# Nanobody design against an archaeal DUF4258 protein

The starting design was a 118-residue nanobody (VHH) that could not be placed with confidence on its target, an archaeal DUF4258 domain-containing protein. All structures and effects described here were computed, and none was measured.

Target sequence: MIYLYIPRYLFGQGRKILLSSHALQRADQRRISIELVRNALLCGKCEKTGKNSLRFCKRFRKGIVVCVAVQKNEVILVKTVEWKKS

Starting nanobody: QVQLQESGGGLVQAGGSLRLSCAASGSTSNIFAMGWYRQAPGKEREFVAAIDIAENTYYADSVKGRFTISRDNAKNTVYLQMNSLKPEDTAVYYCAVSKNLSSRNRYWGQGTQVTVSS

Co-folded model of the target and the binder:
């Protein structure tokens, strides 16, 4: 599990993003670099997909990276990452 | 991109209440956070309150217990219920939104005046 910082947004407080062991394994298996994952999380579109579920999407030259996450206790936990199928 | 319409400002006596509203229009499908800042004459703009897409709320110490932020995701609207108002709350209140976790995608409204008289 690795730790990404979100430095600041509207409320002036940083946010923690944790990549689960499963998300790291999927990123490796699917050849999605951690830099693309970080960029999709920080700069991608964020959509609520359930009560505490979030989906981050960003288009890159190689395709669209999708990060599926949950938000609990002021932490965003990335559950998995994938390339979007068309 | 995102356009913000603020309403609900006005003149109120100390101890009174106001409810501010801010409706977002345009490219609104992925608003991550909505919030309020205020600026009094001669002072820097300061944070008041924010609510994110998971409905976590955040308040400046000066307003905790008196102000309540909420959002209606279906209407892309944020509300600020301001109770127990003090003359020190007098300011122009600005709505702000962010479309992602980066602070660089903030959009601002034009502001609404709140004046609290003694």
């Amino acid at each position: 599990m690795i730790y990404l910082y979100i430095p600041r947004y509207l409320f002036g407080q940083g946010r923690k993003i944790l990549l689960s062991s499963h998300a790291l394994q999927r990123a490796d298996q699917r050849r999605i670099s951690i830099e693309l994952v970080r960029n999709a999380l920080l700069c991608g579109k964020c959509e609520k997909t359930g009560k505490n579920s979030l989906r981050f999407c960003k288009r890159f030259r190689k395709g669209i990276v999708v990060c599926v996450a949950v938000q609990k206790n002021e932490v965003i936990l990335v559950k998995t990452v994938e390339w979007k199928k068309s | 991109q995102v356009q913000l319409q603020e309403s609900g400002g006005g003149l109120v006596q100390a101890g009174g209440s106001l409810r501010l509203s801010c409706a977002a229009s345009g490219s609104t499908s992925n608003i991550f956070a909505m919030g309020w800042y205020r600026q009094a004459p001669g002072k820097e703009r300061e944070f008041v309150a924010a609510i994110d897409i998971a409905e976590n709320t955040y308040y400046a110490d000066s307003v905790k217990g008196r102000f309540t932020i909420s959002r209606d995701n279906a209407k892309n609207t944020v509300y600020l219920q301001m109770n127990s108002l003090k003359p020190e709350d007098t300011a122009v209140y600005y709505c702000a939104v962010s479309k992602n976790l980066s602070s660089r995608n903030r959009y601002w409204g034009q502001g609404t005046q709140v004046t609290v008289s003694s």

Residues are numbered sequentially along each chain, without an antibody numbering scheme. Each step made substitutions in the nanobody and was compared with the running best.

## I53V

I53V, in CDR2, was predicted to impair binding. Neither version had a reliable pose, so contacts could not explain the cost of shortening this side chain. The starting design remained the running best.

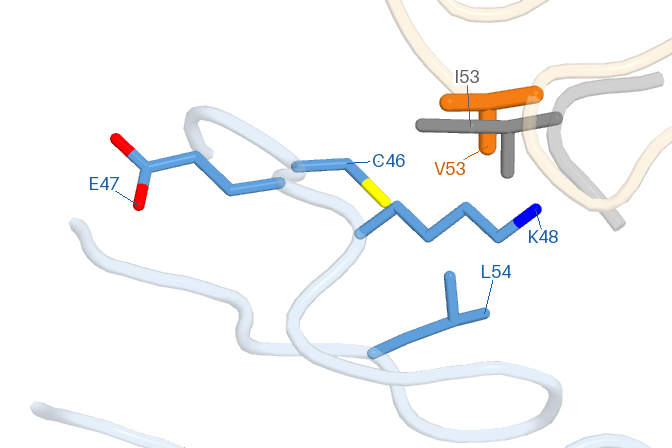
Close-up of I53V with target Cys46, Glu47, Lys48 and Leu54, showing the old side chain in gray, the new one in orange and the target residues in blue. These views use one predicted model apiece and draw its polar contacts as dashes; the text follows the consensus of the predictions, so the two can differ.

## Y58K

With Y58K, also in CDR2, the nanobody was predicted to bind better, and the substitution was kept. The design now had a defined pose, with Lys58 against Gln13 in a target loop. A flexible, polar side chain may suit that loop better than an aromatic ring, though there was no dependable earlier pose for comparison.

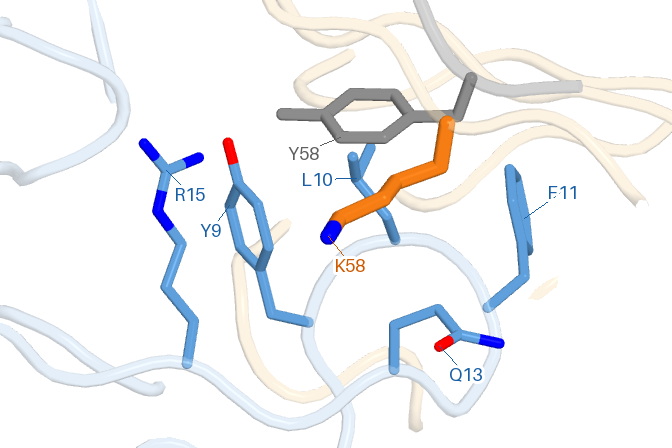
Y58K beside target Tyr9, Leu10, Phe11, Gln13 and Arg15.

## L101M

L101M, in CDR3, was expected to enhance affinity and was carried forward. Leu101 had sat among target Ile6, Tyr9, Leu41, Phe56 and Ile76. Methionine traded Leu41 and Ile76 for Ile17 and Leu42, and formed a backbone-to-backbone hydrogen bond with target Leu42. Its unbranched chain probably adapted more easily to this hydrophobic patch.

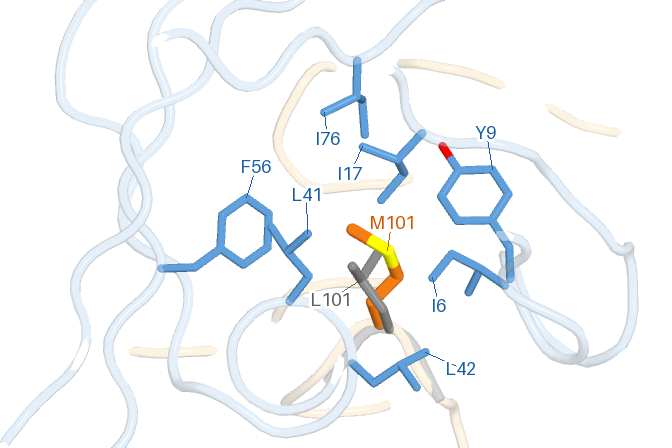
L101M among target Ile6, Tyr9, Ile17, Leu41, Leu42, Phe56 and Ile76.

## G35D

The CDR1 substitution G35D was predicted to destabilize the complex and was dropped. Gly35 had only grazed target Phe11, whereas aspartate pressed against it. Despite gains elsewhere, the nanobody lost hydrogen bonds from Tyr37 to the target's Phe11 backbone and from Asn56 to target Gln71. Placing a charge against a hydrophobic residue was a likely cost.

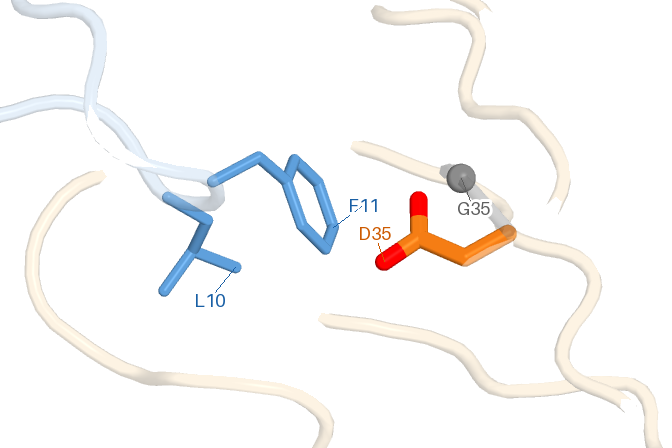
G35D with target Leu10 and Phe11.

## F32L

F32L, in CDR1, was expected to give a far weaker binder and was discarded. Phe32 had rested against target Tyr9, Cys46 and Phe56, but with leucine no reliable pose emerged. The broad, flat ring apparently bridged these residues in a way that a smaller aliphatic group could not.

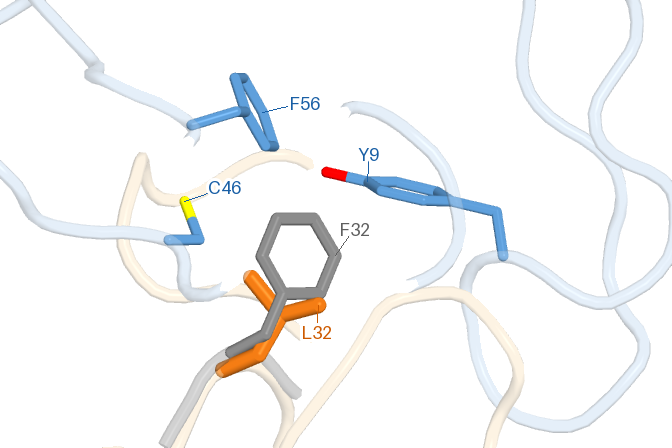
F32L with target Tyr9, Cys46 and Phe56.

## N30S

Predicted binding was about the same with N30S, in CDR1, so the running best kept Asn30. Both residues lay against target Lys45, suggesting that either small polar side chain could serve.

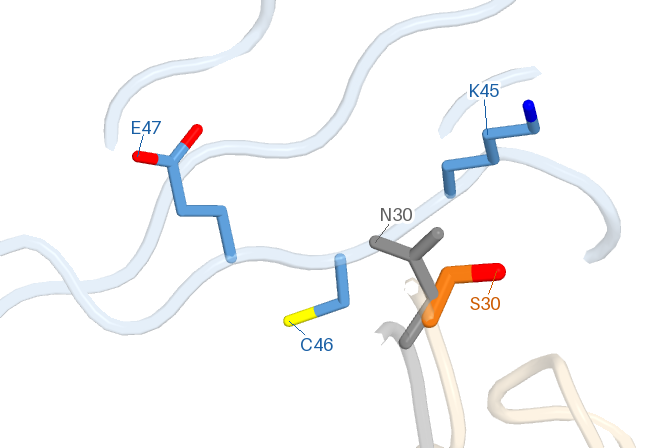
N30S near target Lys45, Cys46 and Glu47.

## M101W

M101W was predicted to impair binding severely, and Met101 stayed. Methionine had nestled into the hydrophobic patch around target Ile6, Ile17, Leu42 and Phe56, whereas the tryptophan variant could not be placed confidently. The rigid indole was probably too bulky for a site that accepted leucine and methionine.

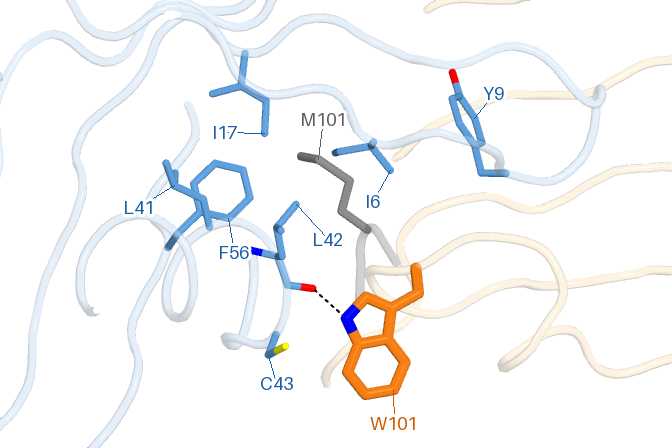
M101W among target Ile6, Tyr9, Ile17, Leu41, Leu42, Cys43 and Phe56.

## G35S

G35S was expected to leave affinity essentially unchanged and was not kept. Serine made no consistent contact where glycine had brushed target Phe11. The nanobody's Tyr37 lost its hold on Phe11, while Asn100 and Ser102 gained hydrogen bonds to the target backbone. Since the Tyr37 hydrogen bond also vanished with G35D, that loss alone seems not to explain aspartate's penalty.

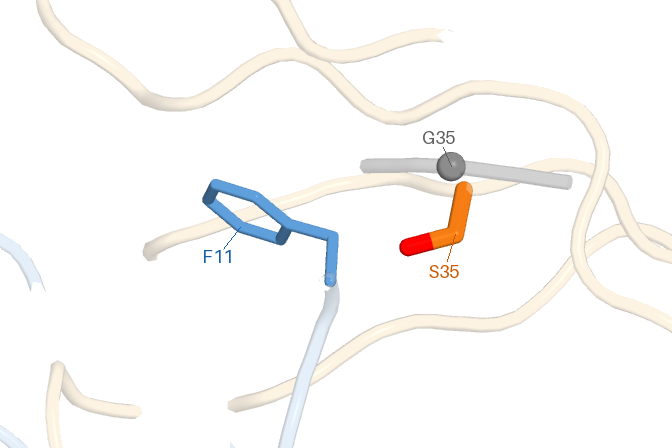
G35S beside target Phe11.

## S102E

S102E, in CDR3, made no appreciable difference to predicted binding, and Ser102 was retained. Both residues touched target Leu42 and hydrogen-bonded to it backbone to backbone, an interaction that needs no particular side chain. A new contact between nanobody Arg104 and target Arg8 brought no evident benefit.

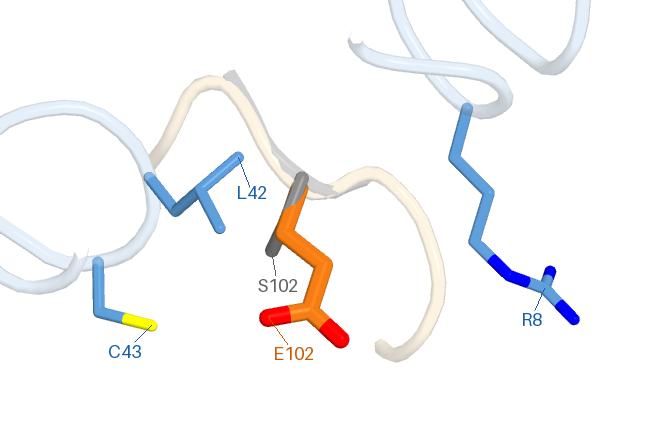
S102E with target Arg8, Leu42 and Cys43.

## N30F/N100L

Together, N30F in CDR1 and N100L in CDR3 were predicted to destabilize the complex greatly, and both were dropped. Asn30 had touched target Lys45, and Asn100 had met target Leu42 and Cys43. With hydrophobic replacements the pose became uncertain, and the effect could not be assigned to either substitution alone.

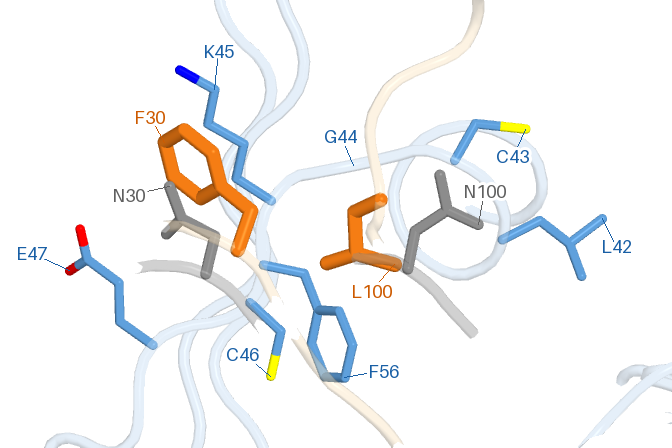
N30F/N100L laid onto the earlier design's pose, with target Leu42, Cys43, Gly44, Lys45, Cys46, Glu47 and Phe56.

## D52F

D52F, in CDR2, was predicted to improve binding and joined the running best. Asp52 had hydrogen-bonded to target Tyr9, while phenylalanine lay against target Arg15, as aromatic rings often do with arginine. Nanobody Phe32 exchanged target Tyr9 for Leu10 and Arg15, and framework Phe47 reached target Gly12. This new packing apparently outweighed the lost hydrogen bonds, including that from nanobody Asn56 to target Gln71.

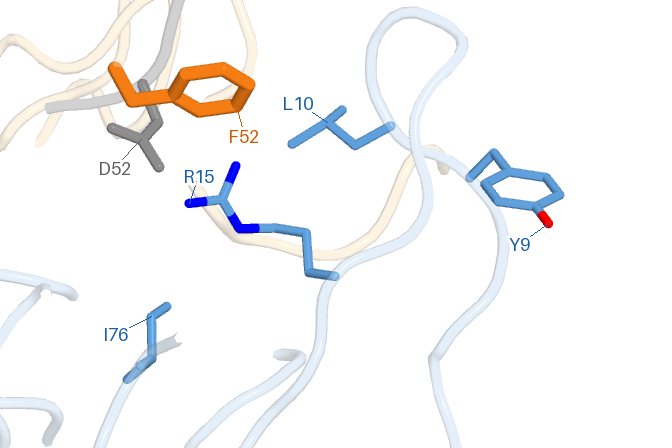
D52F with target Tyr9, Leu10, Arg15 and Ile76.

## I53Y

A large drop in affinity was expected from I53Y, which was not kept. Ile53 had lain along the target strand at Cys46, Glu47 and Lys48, but tyrosine left the nanobody without a settled pose. Given the earlier result with valine, isoleucine may be close to the size this site needs.

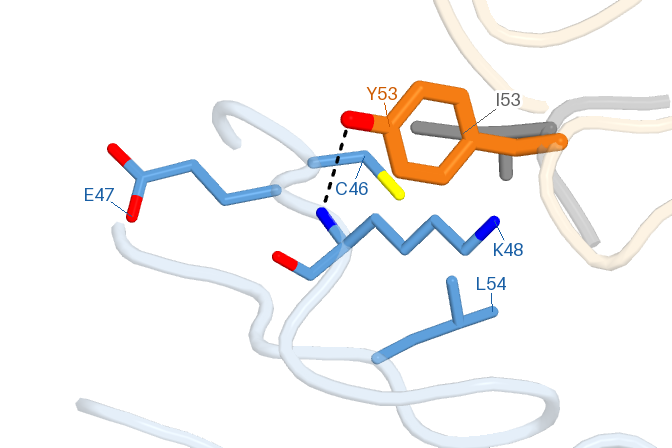
I53Y with target Cys46, Glu47, Lys48 and Leu54.

## A50Y/S98N

The variant combining A50Y in CDR2 with S98N in CDR3 was predicted to bind much worse and was set aside. Tyr50 still touched target Phe11, as alanine had, but Asn98 only skimmed target Leu10, where serine had sat closely. Nanobody Tyr37 and Phe47 lost their packing against target Phe11 and Gly12. Added bulk may have displaced that loop, although neither substitution was tested alone.

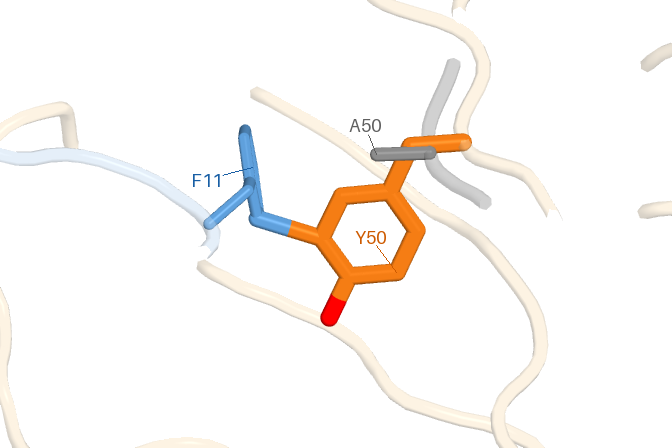
A50Y beside target Phe11.

## N56R/S98R

N56R in CDR2 with S98R in CDR3 was expected to reduce affinity sharply, and neither was kept. Asn56 had contacted target Gln71 and Ser98 target Leu10, but the double variant had no dependable pose. Crowding, or repulsion from this lysine- and arginine-rich target, could have been responsible, at either position.

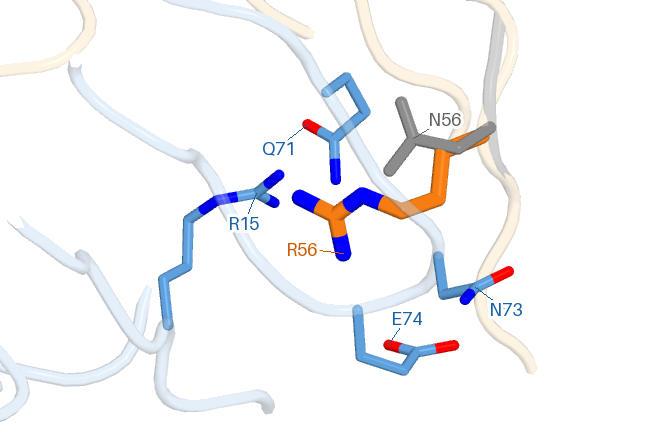
N56R laid onto the earlier design's pose, with target Arg15, Gln71, Asn73 and Glu74.

## A54L/N56D

The CDR2 pair A54L/N56D was expected to make a stronger binder and became the running best. Both original residues had touched only target Gln71. The nanobody's Leu54 also reached target Lys48, Asn52 and Leu54, while Asp56 formed a salt bridge with target Arg15 and a hydrogen bond to Gln71. Nanobody Phe52, Ser98 and Arg106 closed in on target Phe11, though Glu55 lost its salt bridge to target Lys48. Fuller packing and complementary charge may both have helped, but their shares could not be separated.

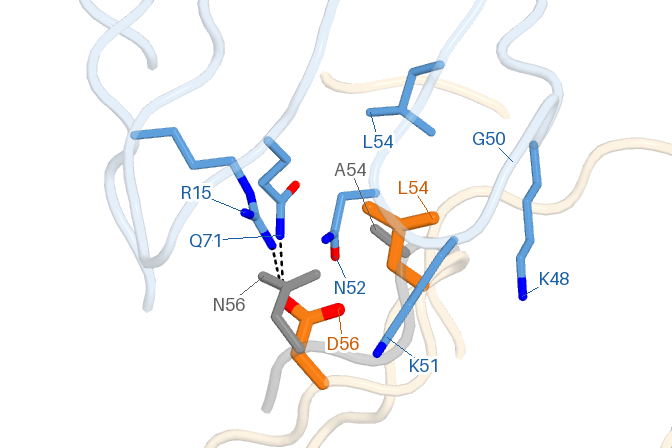
A54L/N56D with target Arg15, Lys48, Gly50, Lys51, Asn52, Leu54 and Gln71.

## M101E/R106P

M101E/R106P, both in CDR3, was predicted to impair binding and was dropped. Glu101 formed salt bridges with target Arg8 and Arg15, but of methionine's hydrophobic partners it kept only Ile6, and the backbone bond to target Leu42 disappeared. Pro106 touched target Leu10, whereas arginine had touched Phe11. The salt bridges probably did not repay the lost packing, although proline may also have contributed.

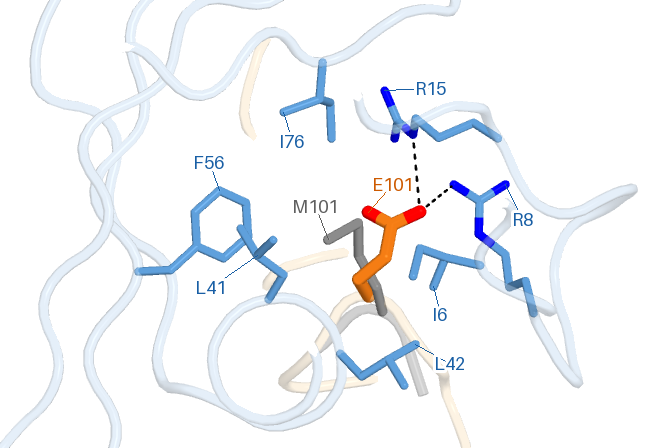
M101E with target Ile6, Arg8, Arg15, Leu41, Leu42, Phe56 and Ile76.

## K58Q

With K58Q the nanobody was predicted to bind worse, so Lys58 stayed. Lysine had by now settled against target Gly12, while glutamine touched target Gln13 and hydrogen-bonded to its backbone. Nanobody Phe32 parted from target Arg15, and Phe52 from Gln13. The new bond may have come at the expense of this aromatic packing.

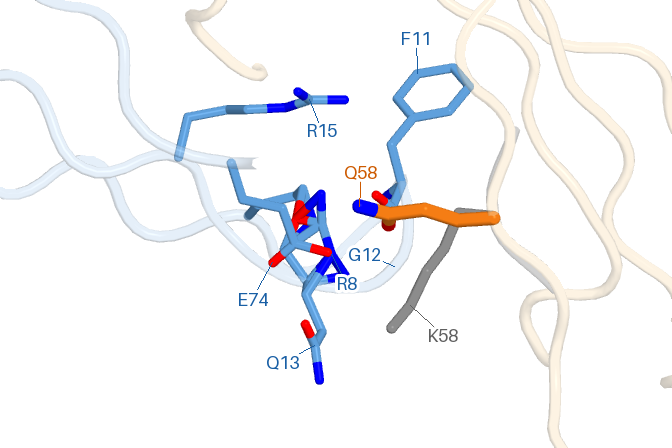
K58Q with target Arg8, Phe11, Gly12, Gln13, Arg15 and Glu74.

## N100G

N100G was expected to reduce affinity and was not carried forward. Asn100 had lain against Leu42 and Cys43 of a target helix and hydrogen-bonded to the Cys43 backbone. Glycine only brushed target Leu10 and Leu42, and nanobody Phe52 lost target Phe11 and Gln13. The asparagine side chain probably helped hold CDR3 in place.

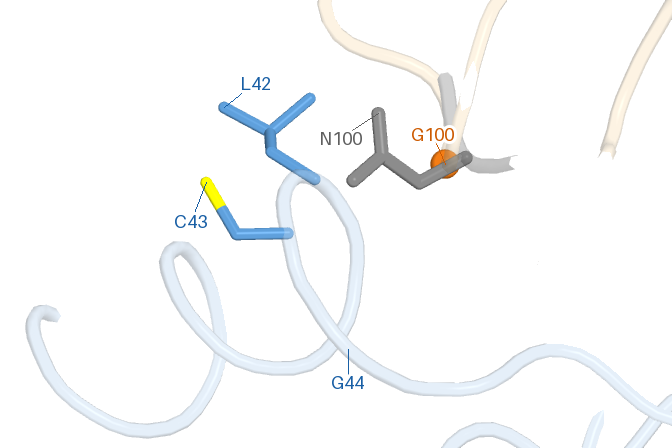
N100G with target Leu42, Cys43 and Gly44.

## L54F

L54F was predicted to destabilize the complex substantially, and leucine was retained. Phenylalanine kept leucine's partners and added target Lys51 and Ser53, while nanobody Lys58 gained a salt bridge to target Glu74. However, nanobody Phe32 lost target Arg15, and Phe52 lost target Phe11 and Gln13. The larger ring may have shifted the nanobody away from these central contacts.

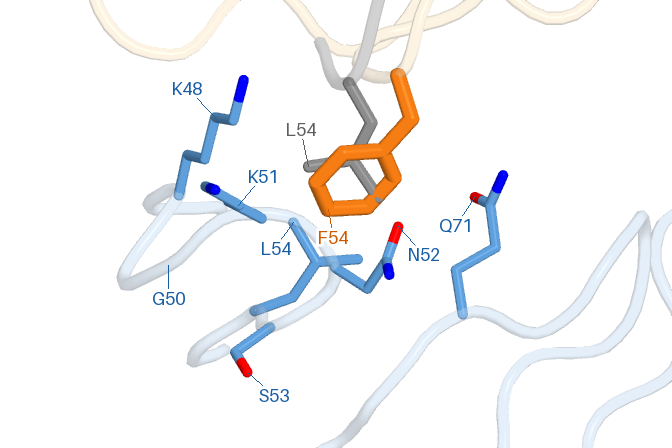
L54F with target Lys48, Gly50, Lys51, Asn52, Ser53, Leu54 and Gln71.

## The final design

The best design overall carried D52F/A54L/N56D/Y58K/L101M. It was predicted to bind far better than the starting nanobody, and its interface was modelled with confidence.

Final nanobody: QVQLQESGGGLVQAGGSLRLSCAASGSTSNIFAMGWYRQAPGKEREFVAAIFILEDTKYADSVKGRFTISRDNAKNTVYLQMNSLKPEDTAVYYCAVSKNMSSRNRYWGQGTQVTVSS

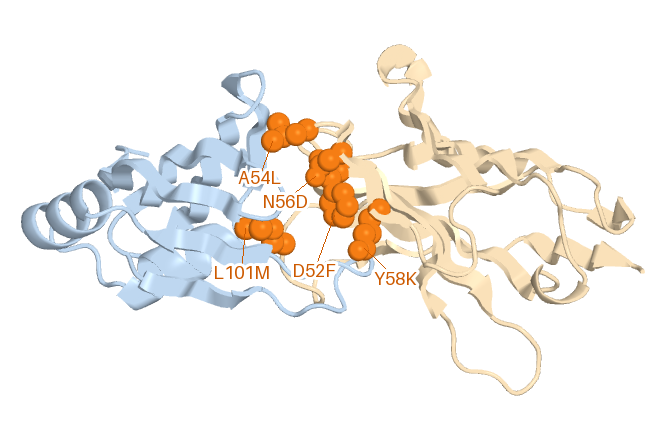
The whole final complex, with the target in pale blue, the nanobody in pale orange and the side chains that differ from the start as orange spheres.

## What this target wants from a binder

The predictions favored enclosing target Phe11, with nanobody Tyr37, Phe47 and Phe52 alongside the small Ala33, Ala50, Ala96 and Ser98. Target Arg15 suited aromatic rings at nanobody positions 32 and 52, and the favored design also paired it with Asp56. The hydrophobic patch of target Ile6, Ile17, Leu41, Leu42, Phe56 and Ile76 was best served by a flexible methionine at 101, with Asn100 and the backbones of 101 and 102 hydrogen-bonding to the target helix.

In CDR2, the predictions preferred medium aliphatic side chains, Ile53 and Leu54, around target Lys48, and lysine at 58. Serine at 30 or 35 and glutamate at 102 were tolerated without gain. The predictions argued against aromatic bulk at 53, 54 and 101, aspartate at 35, and smaller side chains at 32, 53 and 100. Larger residues at 50 and 98, arginine at 56 and glutamate at 101 appeared only in unfavorable pairs, so they warrant caution. New hydrogen bonds or salt bridges gave no predicted net gain when the central packing was lost.